Engineer: The target is a winged helix-turn-helix domain-containing protein from Planctomycetota, possibly just one domain of it. The binder is a nanobody, numbered sequentially along its chain.

Target: MTPNHRSNDPPTSAMAGRDMESSGLARMQRGRCLRAVIETPGLTAREIEDRTEVKAHKRLPELRQSGLVVNGPARVCRISGRRAMTWLPAKHATTSRGDCA

Starting nanobody: QVQLVESGGGLVRTGGSLRLSCAASGSTSGDLVFKWYRQAPGLQREWIATIFDEGVILYASSVEGRFTGSRENEETVYLYLNNLEPEDTAVYYCEVIDVDTLTSYWGQGTQVTVSS

Here is the predicted structure of the unmutated complex.
Amino acid sequence: MTPNHRSNDPPTSAMAGRDMESSGLARMQRGRCLRAVIETPGLTAREIEDRTEVKAHKRLPELRQSGLVVNGPARVCRISGRRAMTWLPAKHATTSRGDCA
Amino acid sequence: QVQLVESGGGLVRTGGSLRLSCAASGSTSGDLVFKWYRQAPGLQREWIATIFDEGVILYASSVEGRFTGSRENEETVYLYLNNLEPEDTAVYYCEVIDVDTLTSYWGQGTQVTVSS
């Protein structure tokens, strides 16, 4: 077999386990981020990180793409002092009034 | 793989009530979020409620106050439809999202018909 065969070998089970553990950790962190957004709508990603100690900057876009959260109005973040978008639980796609689509 | 079964639809008179259910079966790995939608003939599908894992529920304004969601357990939710009116006639659909995998699954729908 060519060098390509060696590069196609699957990772060792220890490395695969670590990769799955990182993926499993990311899964648990998504739940924690979602809970924070539901419990206290209108936090920035940095404020969520401060409350939950998870990587909210990575998790919140994933949740948004899946239709669980949306961005709200930007404001000055209480932790960083810089303007940042806020995060809200998704009311799916339509406004509640007058926008029937 | 997750499979959804909606049930509880039917024919009721104006002012009547129904309880819809959505049960997820199969292998799930994490928190489940359930969403309810409806689609009347000739109209776009309308989101009506989201039931989050901790039992927090958001409603569309068109149904708020008349429809009540509840969560029986991690795999089953209900939607209580009260004070039904003919404009509530639609096929009601459930979507479930596994928060761990971000995979979404859809049921086939249950018909609700409200007669005057």

Where is the site?

Analyst: It spans the target's helical stretches from Arg27 to Glu39 and Glu62 to Ser66, along with Gly67, Leu68 and the segment from Pro89 to Ala93. All structures here are computed models, so every effect on binding is a prediction, not a measurement.

Engineer: Take Phe52Tyr/Glu54Asn in CDR2. Phe52 rests on target Leu34, Ile38 and Pro89, while Glu54 forms a salt bridge with target Arg35 but lies near Glu39.

Analyst: Predicted binding is stronger, and this becomes the current lead. Tyr52 keeps the packing and adds hydrogen bonds to the backbone of target Leu68 and Ala90. Asn54 gives up the salt bridge but removes the like-charge pairing. Either replacement could account for the gain.

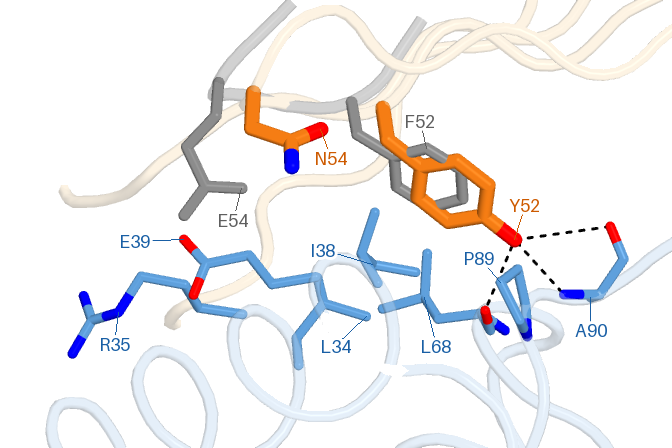
Phe52Tyr/Glu54Asn near target Leu34, Arg35, Ile38 and Glu39, with old side chains gray, new ones orange and target residues blue. In every panel, a dashed line is a polar contact in that particular model; the description keeps to bonds found in a majority of the models.

Engineer: What about Lys35Glu/Leu102Ile? Lys35 in CDR1 hydrogen-bonds to the backbone of target Gly67, and Leu102 in CDR3 lies against target Arg30, Glu62 and Ser66.

Analyst: This is a far poorer predicted binder, with no reliable pose. Glutamate cannot donate lysine's hydrogen bond, and isoleucine branches closer to the backbone than leucine, so both are suspects.

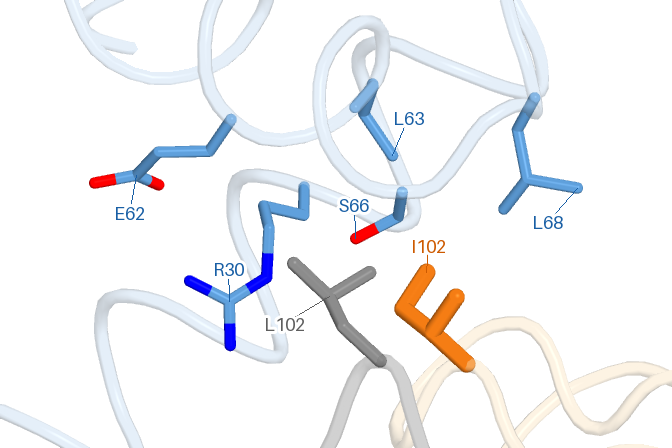
Leu102Ile beside target Arg30, Glu62 and Ser66.

Engineer: And Asp53Met/Ser104Lys? Asp53 only grazes target Leu34, and Ser104 has no lasting contact.

Analyst: The pair is expected to enhance affinity greatly and joins the current lead. Met53 packs against target Leu34 and Arg35, while Lys104 reaches target Ser66 and hydrogen-bonds to its backbone. Longer side chains probably bridge gaps at both spots, although binder Val56 loosens from Ile38 and Leu102 from Ser66.

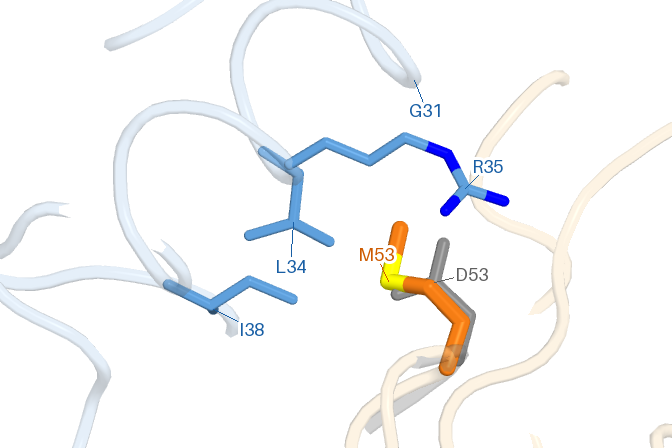
Asp53Met near target Leu34, Arg35 and Ile38.

Engineer: How does Lys35Arg/Tyr52Gln fare? Lys35 bonds to target Gly67, and Tyr52 has its hydrophobic packing and two backbone partners.

Analyst: It is predicted to be harmless but no improvement, so the current lead stays. Gln52 retains only target Ile38, whereas Arg35 on the binder bonds to the backbone of target Gly67, Ala90 and Lys91. The arginine's extra bonds may offset the lost ring.

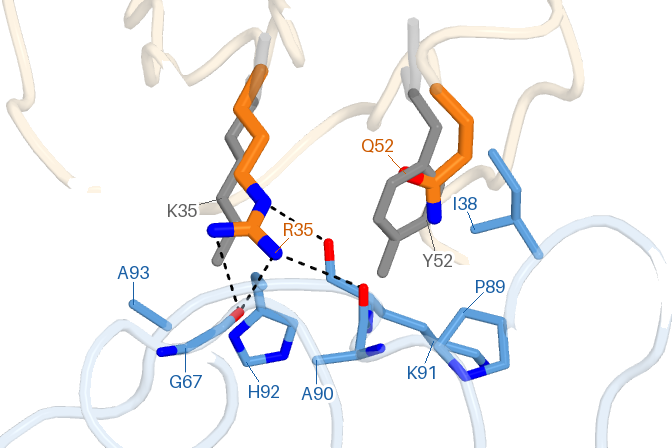
Lys35Arg/Tyr52Gln with target Ile38, Gly67, Ala90 and Lys91.

Engineer: Consider Asp31Asn/Met53Asp. Asp31 makes a salt bridge to target Arg35, and Met53 leans on that arginine and Leu34.

Analyst: Predicted binding is weaker. Both new residues hardly reach the target. Losing the charge pair, the methionine's packing or both could be responsible.

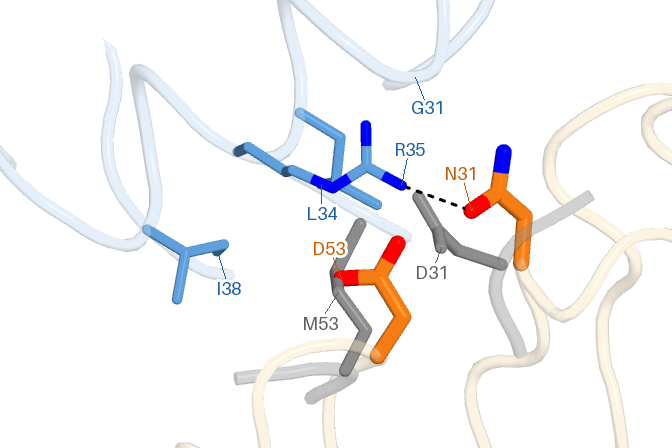
Asp31Asn/Met53Asp near target Gly31, Leu34 and Arg35.

Engineer: What happens with Tyr52Lys/Asp100Glu? Tyr52 covers target Leu34, Ile38 and Pro89. Asp100 touches target Arg27 and bonds through its own backbone to Arg30.

Analyst: The variant is far inferior by the score and has no dependable pose. A charged lysine plausibly suits that hydrophobic patch poorly, though this pair alone cannot assign blame.

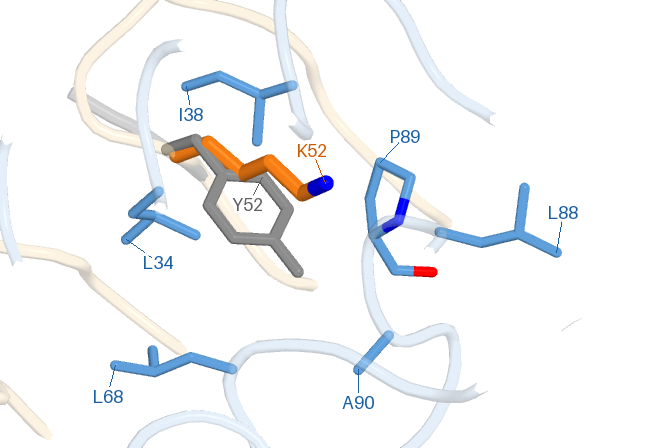
Tyr52Lys, laid onto the earlier design's pose, near target Leu34, Ile38 and Pro89.

Engineer: Take Tyr59Trp/Leu102Gly. Tyr59 just brushes target Lys91, and Leu102 sits on target Arg30 and Glu62.

Analyst: That is predicted to be harmful. Trp59 remains marginal, Gly102 loses the packing, and binder Val99 and Lys104 each lose a hydrogen bond. Removing the leucine side chain may unsettle CDR3.

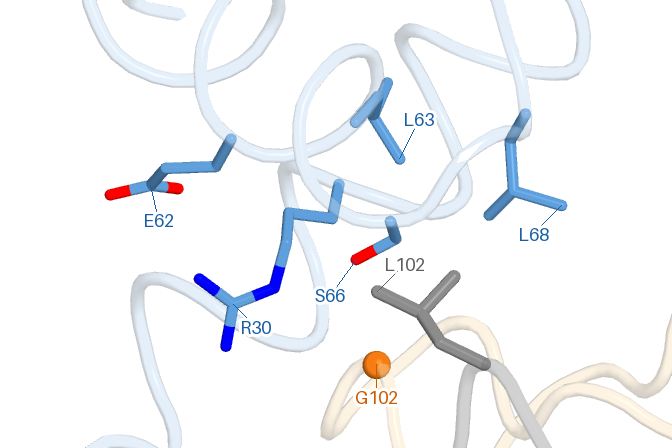
Leu102Gly beside target Arg30, Glu62 and Ser66.

Engineer: And Asp31Ser/Leu102Val, at the salt bridge to target Arg35 and the contact with target Arg30 and Glu62?

Analyst: It is expected to reduce affinity sharply, and no credible pose emerges. Serine lacks the charge and valine has less reach than leucine, so two contacts may be weakened together.

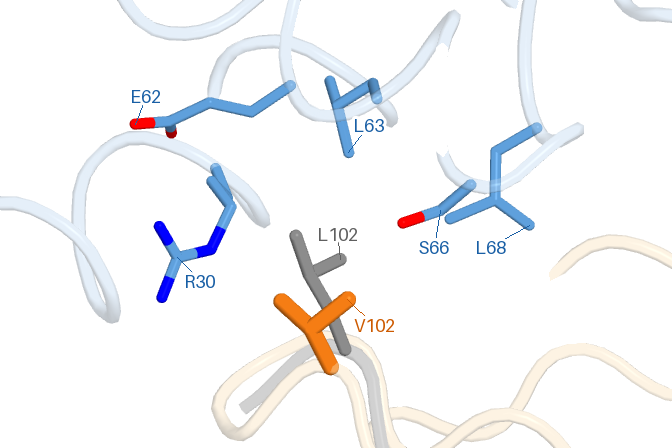
Leu102Val, laid onto the earlier design's pose, near target Arg30 and Glu62.

Engineer: What of Thr50Ser/Leu102Phe? Thr50 scarcely meets target Ala90, while Leu102 rests on target Arg30 and Glu62.

Analyst: Predicted binding is much weaker, again without a trustworthy pose. A rigid ring may fit badly in leucine's place, but the serine could also matter.

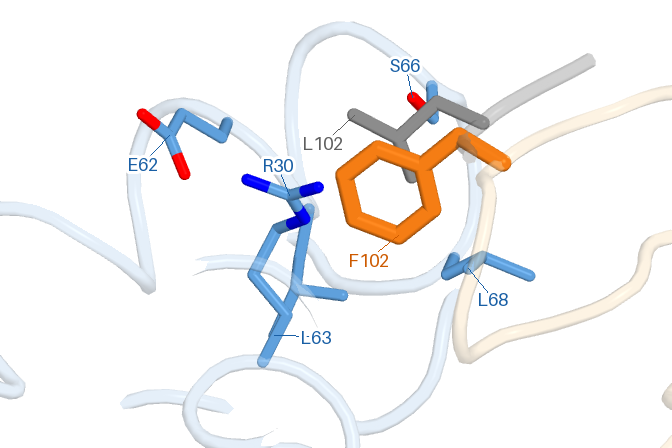
Leu102Phe near target Arg30, Glu62 and Ser66.

Engineer: How about Leu58Phe/Asp100Glu? Leu58 lies on target Pro89 and Lys91, and Asp100 contacts target Arg27 and Arg30.

Analyst: The two are about level with the current lead by the score and are not adopted. Phe58 keeps the same partners. Glu100 adds bonds to the backbone of target Met28 and Gly31, with no net gain. Its tolerance here points to Tyr52Lys as the likelier problem in the earlier pair.

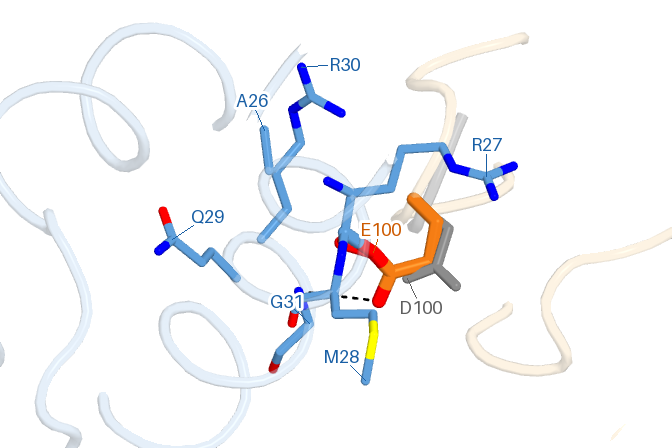
Asp100Glu among target Arg27, Met28, Arg30 and Gly31.

Engineer: And Tyr59Met/Asp100Asn? Tyr59 has only faint contact with target Lys91, and Asp100 meets target Arg27 and Arg30.

Analyst: Predicted binding is essentially unchanged, so the current lead stands. Met59 stays peripheral. Asn100 adds bonds to the backbone of target Arg30 and Gly31, while binder Val99 loses its bond to Arg30. A negative charge at position 100 seems dispensable.

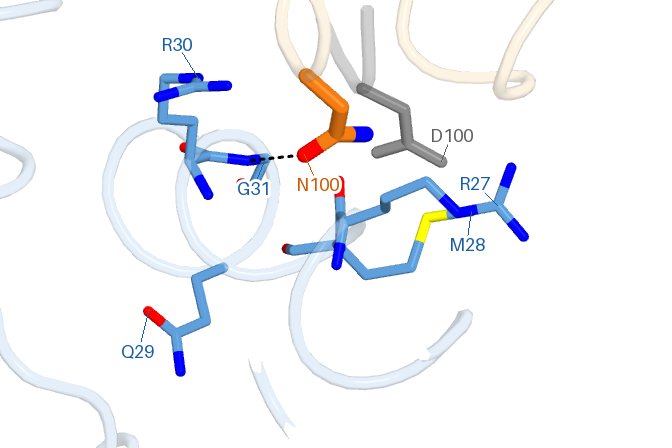
Asp100Asn among target Arg27, Met28, Arg30 and Gly31.

Engineer: What does Lys104Ser do alone? Lys104 packs against target Ser66 and bonds to its backbone.

Analyst: The reversion is a poorer predicted binder. Ser104 makes no steady contact, probably because it is too short. This isolates the lysine as a contributor to the earlier gain from Asp53Met/Ser104Lys.

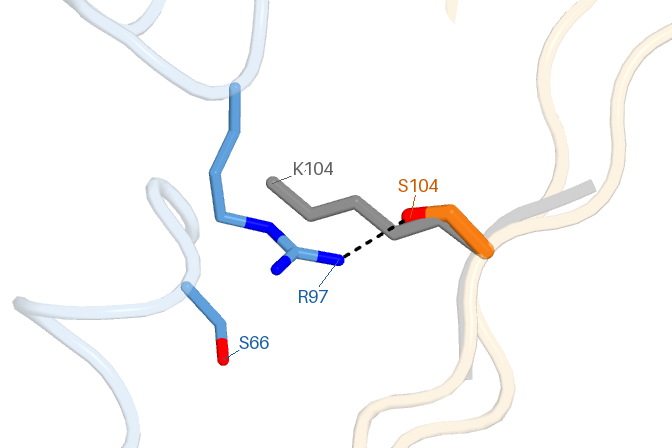
Lys104Ser near target Ser66 and Arg97.

Engineer: Consider Leu58Ile/Leu102Gln. Leu58 touches target Pro89 and Lys91, and Leu102 touches target Arg30 and Glu62.

Analyst: This is expected to reduce affinity. Ile58 keeps both partners. Gln102 holds target Arg30 and bonds to Ser66 but loses Glu62, suggesting that a polar bond does not make up for leucine's fit.

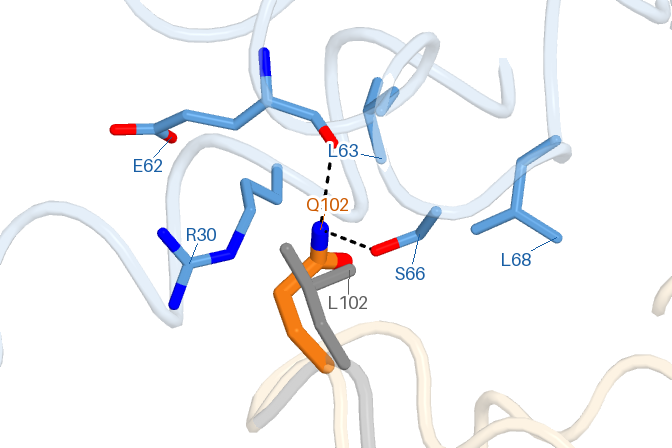
Leu102Gln beside target Arg30, Glu62 and Ser66.

Engineer: What about Tyr52Glu/Asp100Phe? Tyr52 spans target Leu34, Ile38 and Pro89 and bonds to the backbone nearby, while Asp100 meets target Arg27 and Arg30.

Analyst: It is predicted to be very harmful. Phe100 preserves the old contacts, but Glu52 keeps only target Ile38, and binder Leu58 comes off Pro89. The likelier cause is a charge on the hydrophobic patch, with the tyrosine's bonds gone and nothing to compensate.

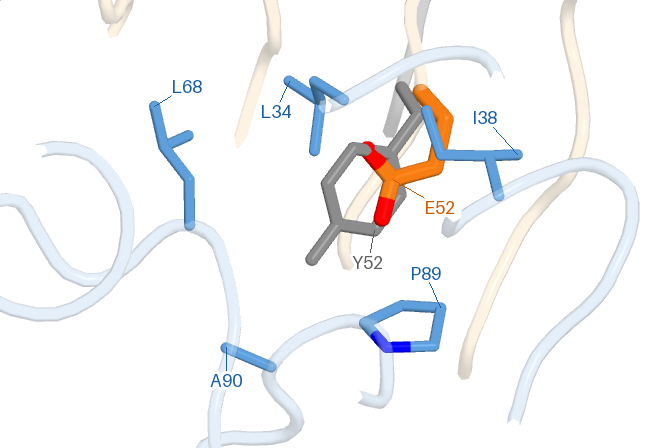
Tyr52Glu near target Leu34, Ile38 and Pro89.

Engineer: And Val56Leu? Val56 only skims target Ile38.

Analyst: That replacement is predicted to be helpful and enters the current lead. Leu56 packs against both Ile38 and Pro89 of the target. Its extra length probably extends the hydrophobic cover beside binder Tyr52.

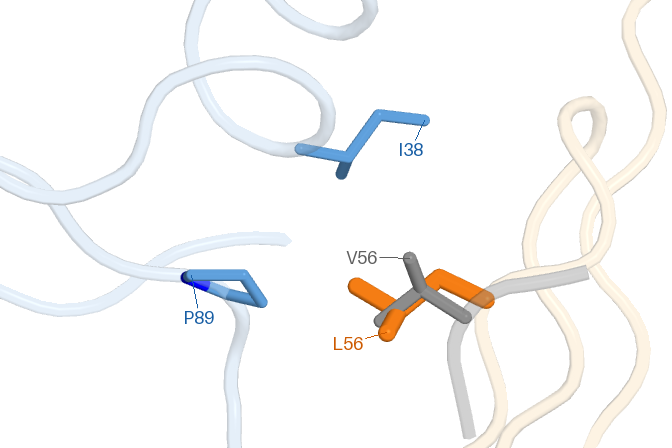
Val56Leu with target Ile38 and Pro89.

Engineer: Take Lys35Glu/Tyr52Ile. Lys35 bonds to the backbone of target Gly67, and Tyr52 to that of Leu68 and Ala90 while covering the hydrophobic patch.

Analyst: Predicted binding is far weaker, and the pose shifts. Glu35 hardly touches target Lys91, Ile52 lies on target Arg35 and Ile38, and binder Asn54, Leu56 and Lys104 each lose a contact. Neither new side chain can donate a hydrogen bond, which may leave the nanobody poorly anchored.

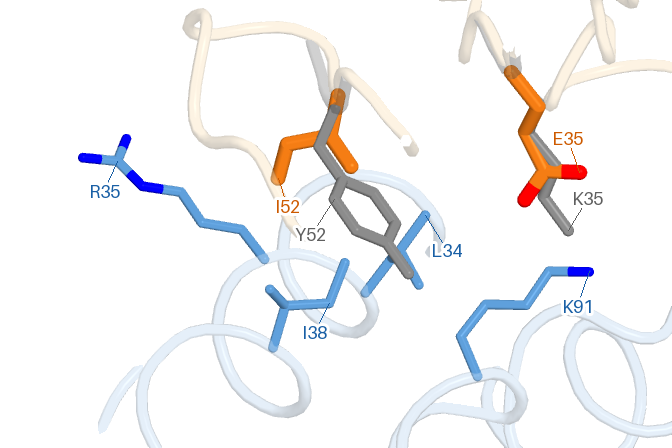
Lys35Glu/Tyr52Ile, with the old binder laid onto the new pose, near target Leu34, Arg35, Ile38 and Lys91.

Engineer: How does Ile57Thr/Ile97Val compare? Ile57 has no stable target contact, and Ile97 rests on target Leu68.

Analyst: It is predicted to be harmless, though no better, and is not kept. Thr57 still makes no lasting contact, and binder Met53 slips off target Arg35. Val97 still reaches target Leu68, so a smaller hydrophobic residue apparently suffices.

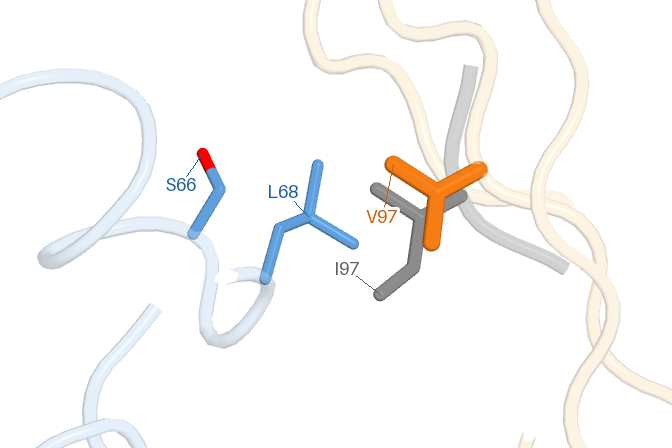
Ile97Val near target Ser66 and Leu68.

Engineer: And Asp100Glu/Leu102Tyr? Asp100 contacts target Arg27 and Arg30, and Leu102 now meets target Arg30, Glu62 and Ser66.

Analyst: The variant is far inferior by the score. Glu100 trades its old partners for target Met28 and Gly31, and Tyr102 bonds to Glu62 but loses Ser66. Since Glu100 is tolerated in another pairing, the bulky ring is the stronger suspect.

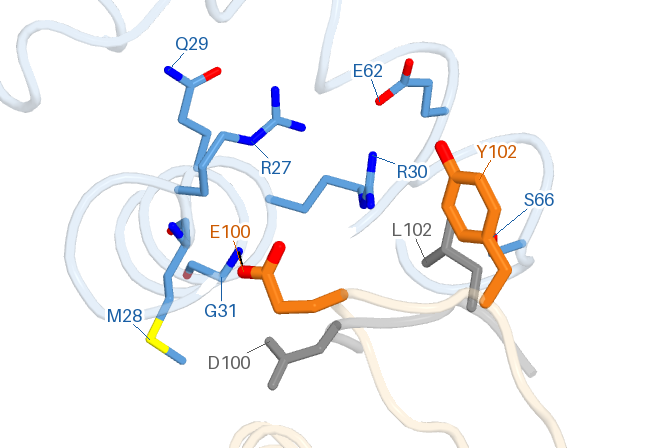
Asp100Glu/Leu102Tyr near target Met28, Arg30, Gly31 and Glu62.

Engineer: Which design is best overall?

Analyst: The one carrying Phe52Tyr/Asp53Met/Glu54Asn/Val56Leu/Ser104Lys. It is a far better predicted binder than the start, with a confidently modeled interface.

Final nanobody: QVQLVESGGGLVRTGGSLRLSCAASGSTSGDLVFKWYRQAPGLQREWIATIYMNGLILYASSVEGRFTGSRENEETVYLYLNNLEPEDTAVYYCEVIDVDTLTKYWGQGTQVTVSS

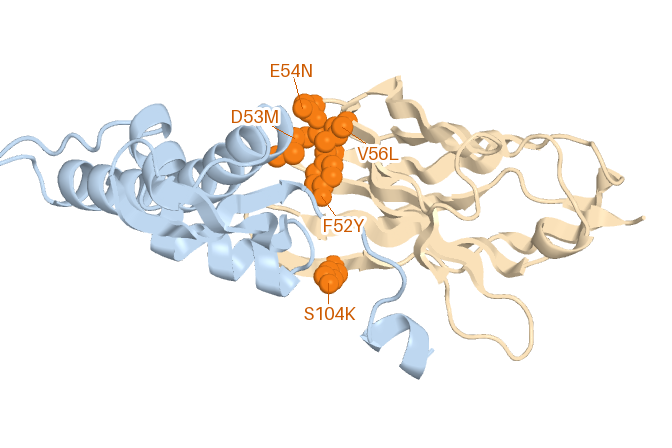
The whole final complex, with the target pale blue, the binder pale orange and side chains that differ from the start as orange spheres.

Engineer: So what does this target want from a binder?

Analyst: The predictions favor hydrophobic cover over target Leu34, Ile38 and Pro89, supplied by binder Tyr52, Met53 and Leu56. They also favor side chains that donate hydrogen bonds to exposed target backbone: Tyr52, lysine or perhaps arginine at binder position 35, and Lys104. Binder Asp31 opposite target Arg35 and Leu102 against target Arg30, Glu62 and Ser66 look worth keeping. Every variant that replaces either fares worse in the models, though always alongside a second replacement.

There appears to be more freedom at binder positions 57, 58, 59, 97 and 100, where extra contacts need not improve predicted binding. The models argue against a charge at binder position 52, an acid at 35, a short side chain at 104, and shrinking, reshaping or enlarging Leu102.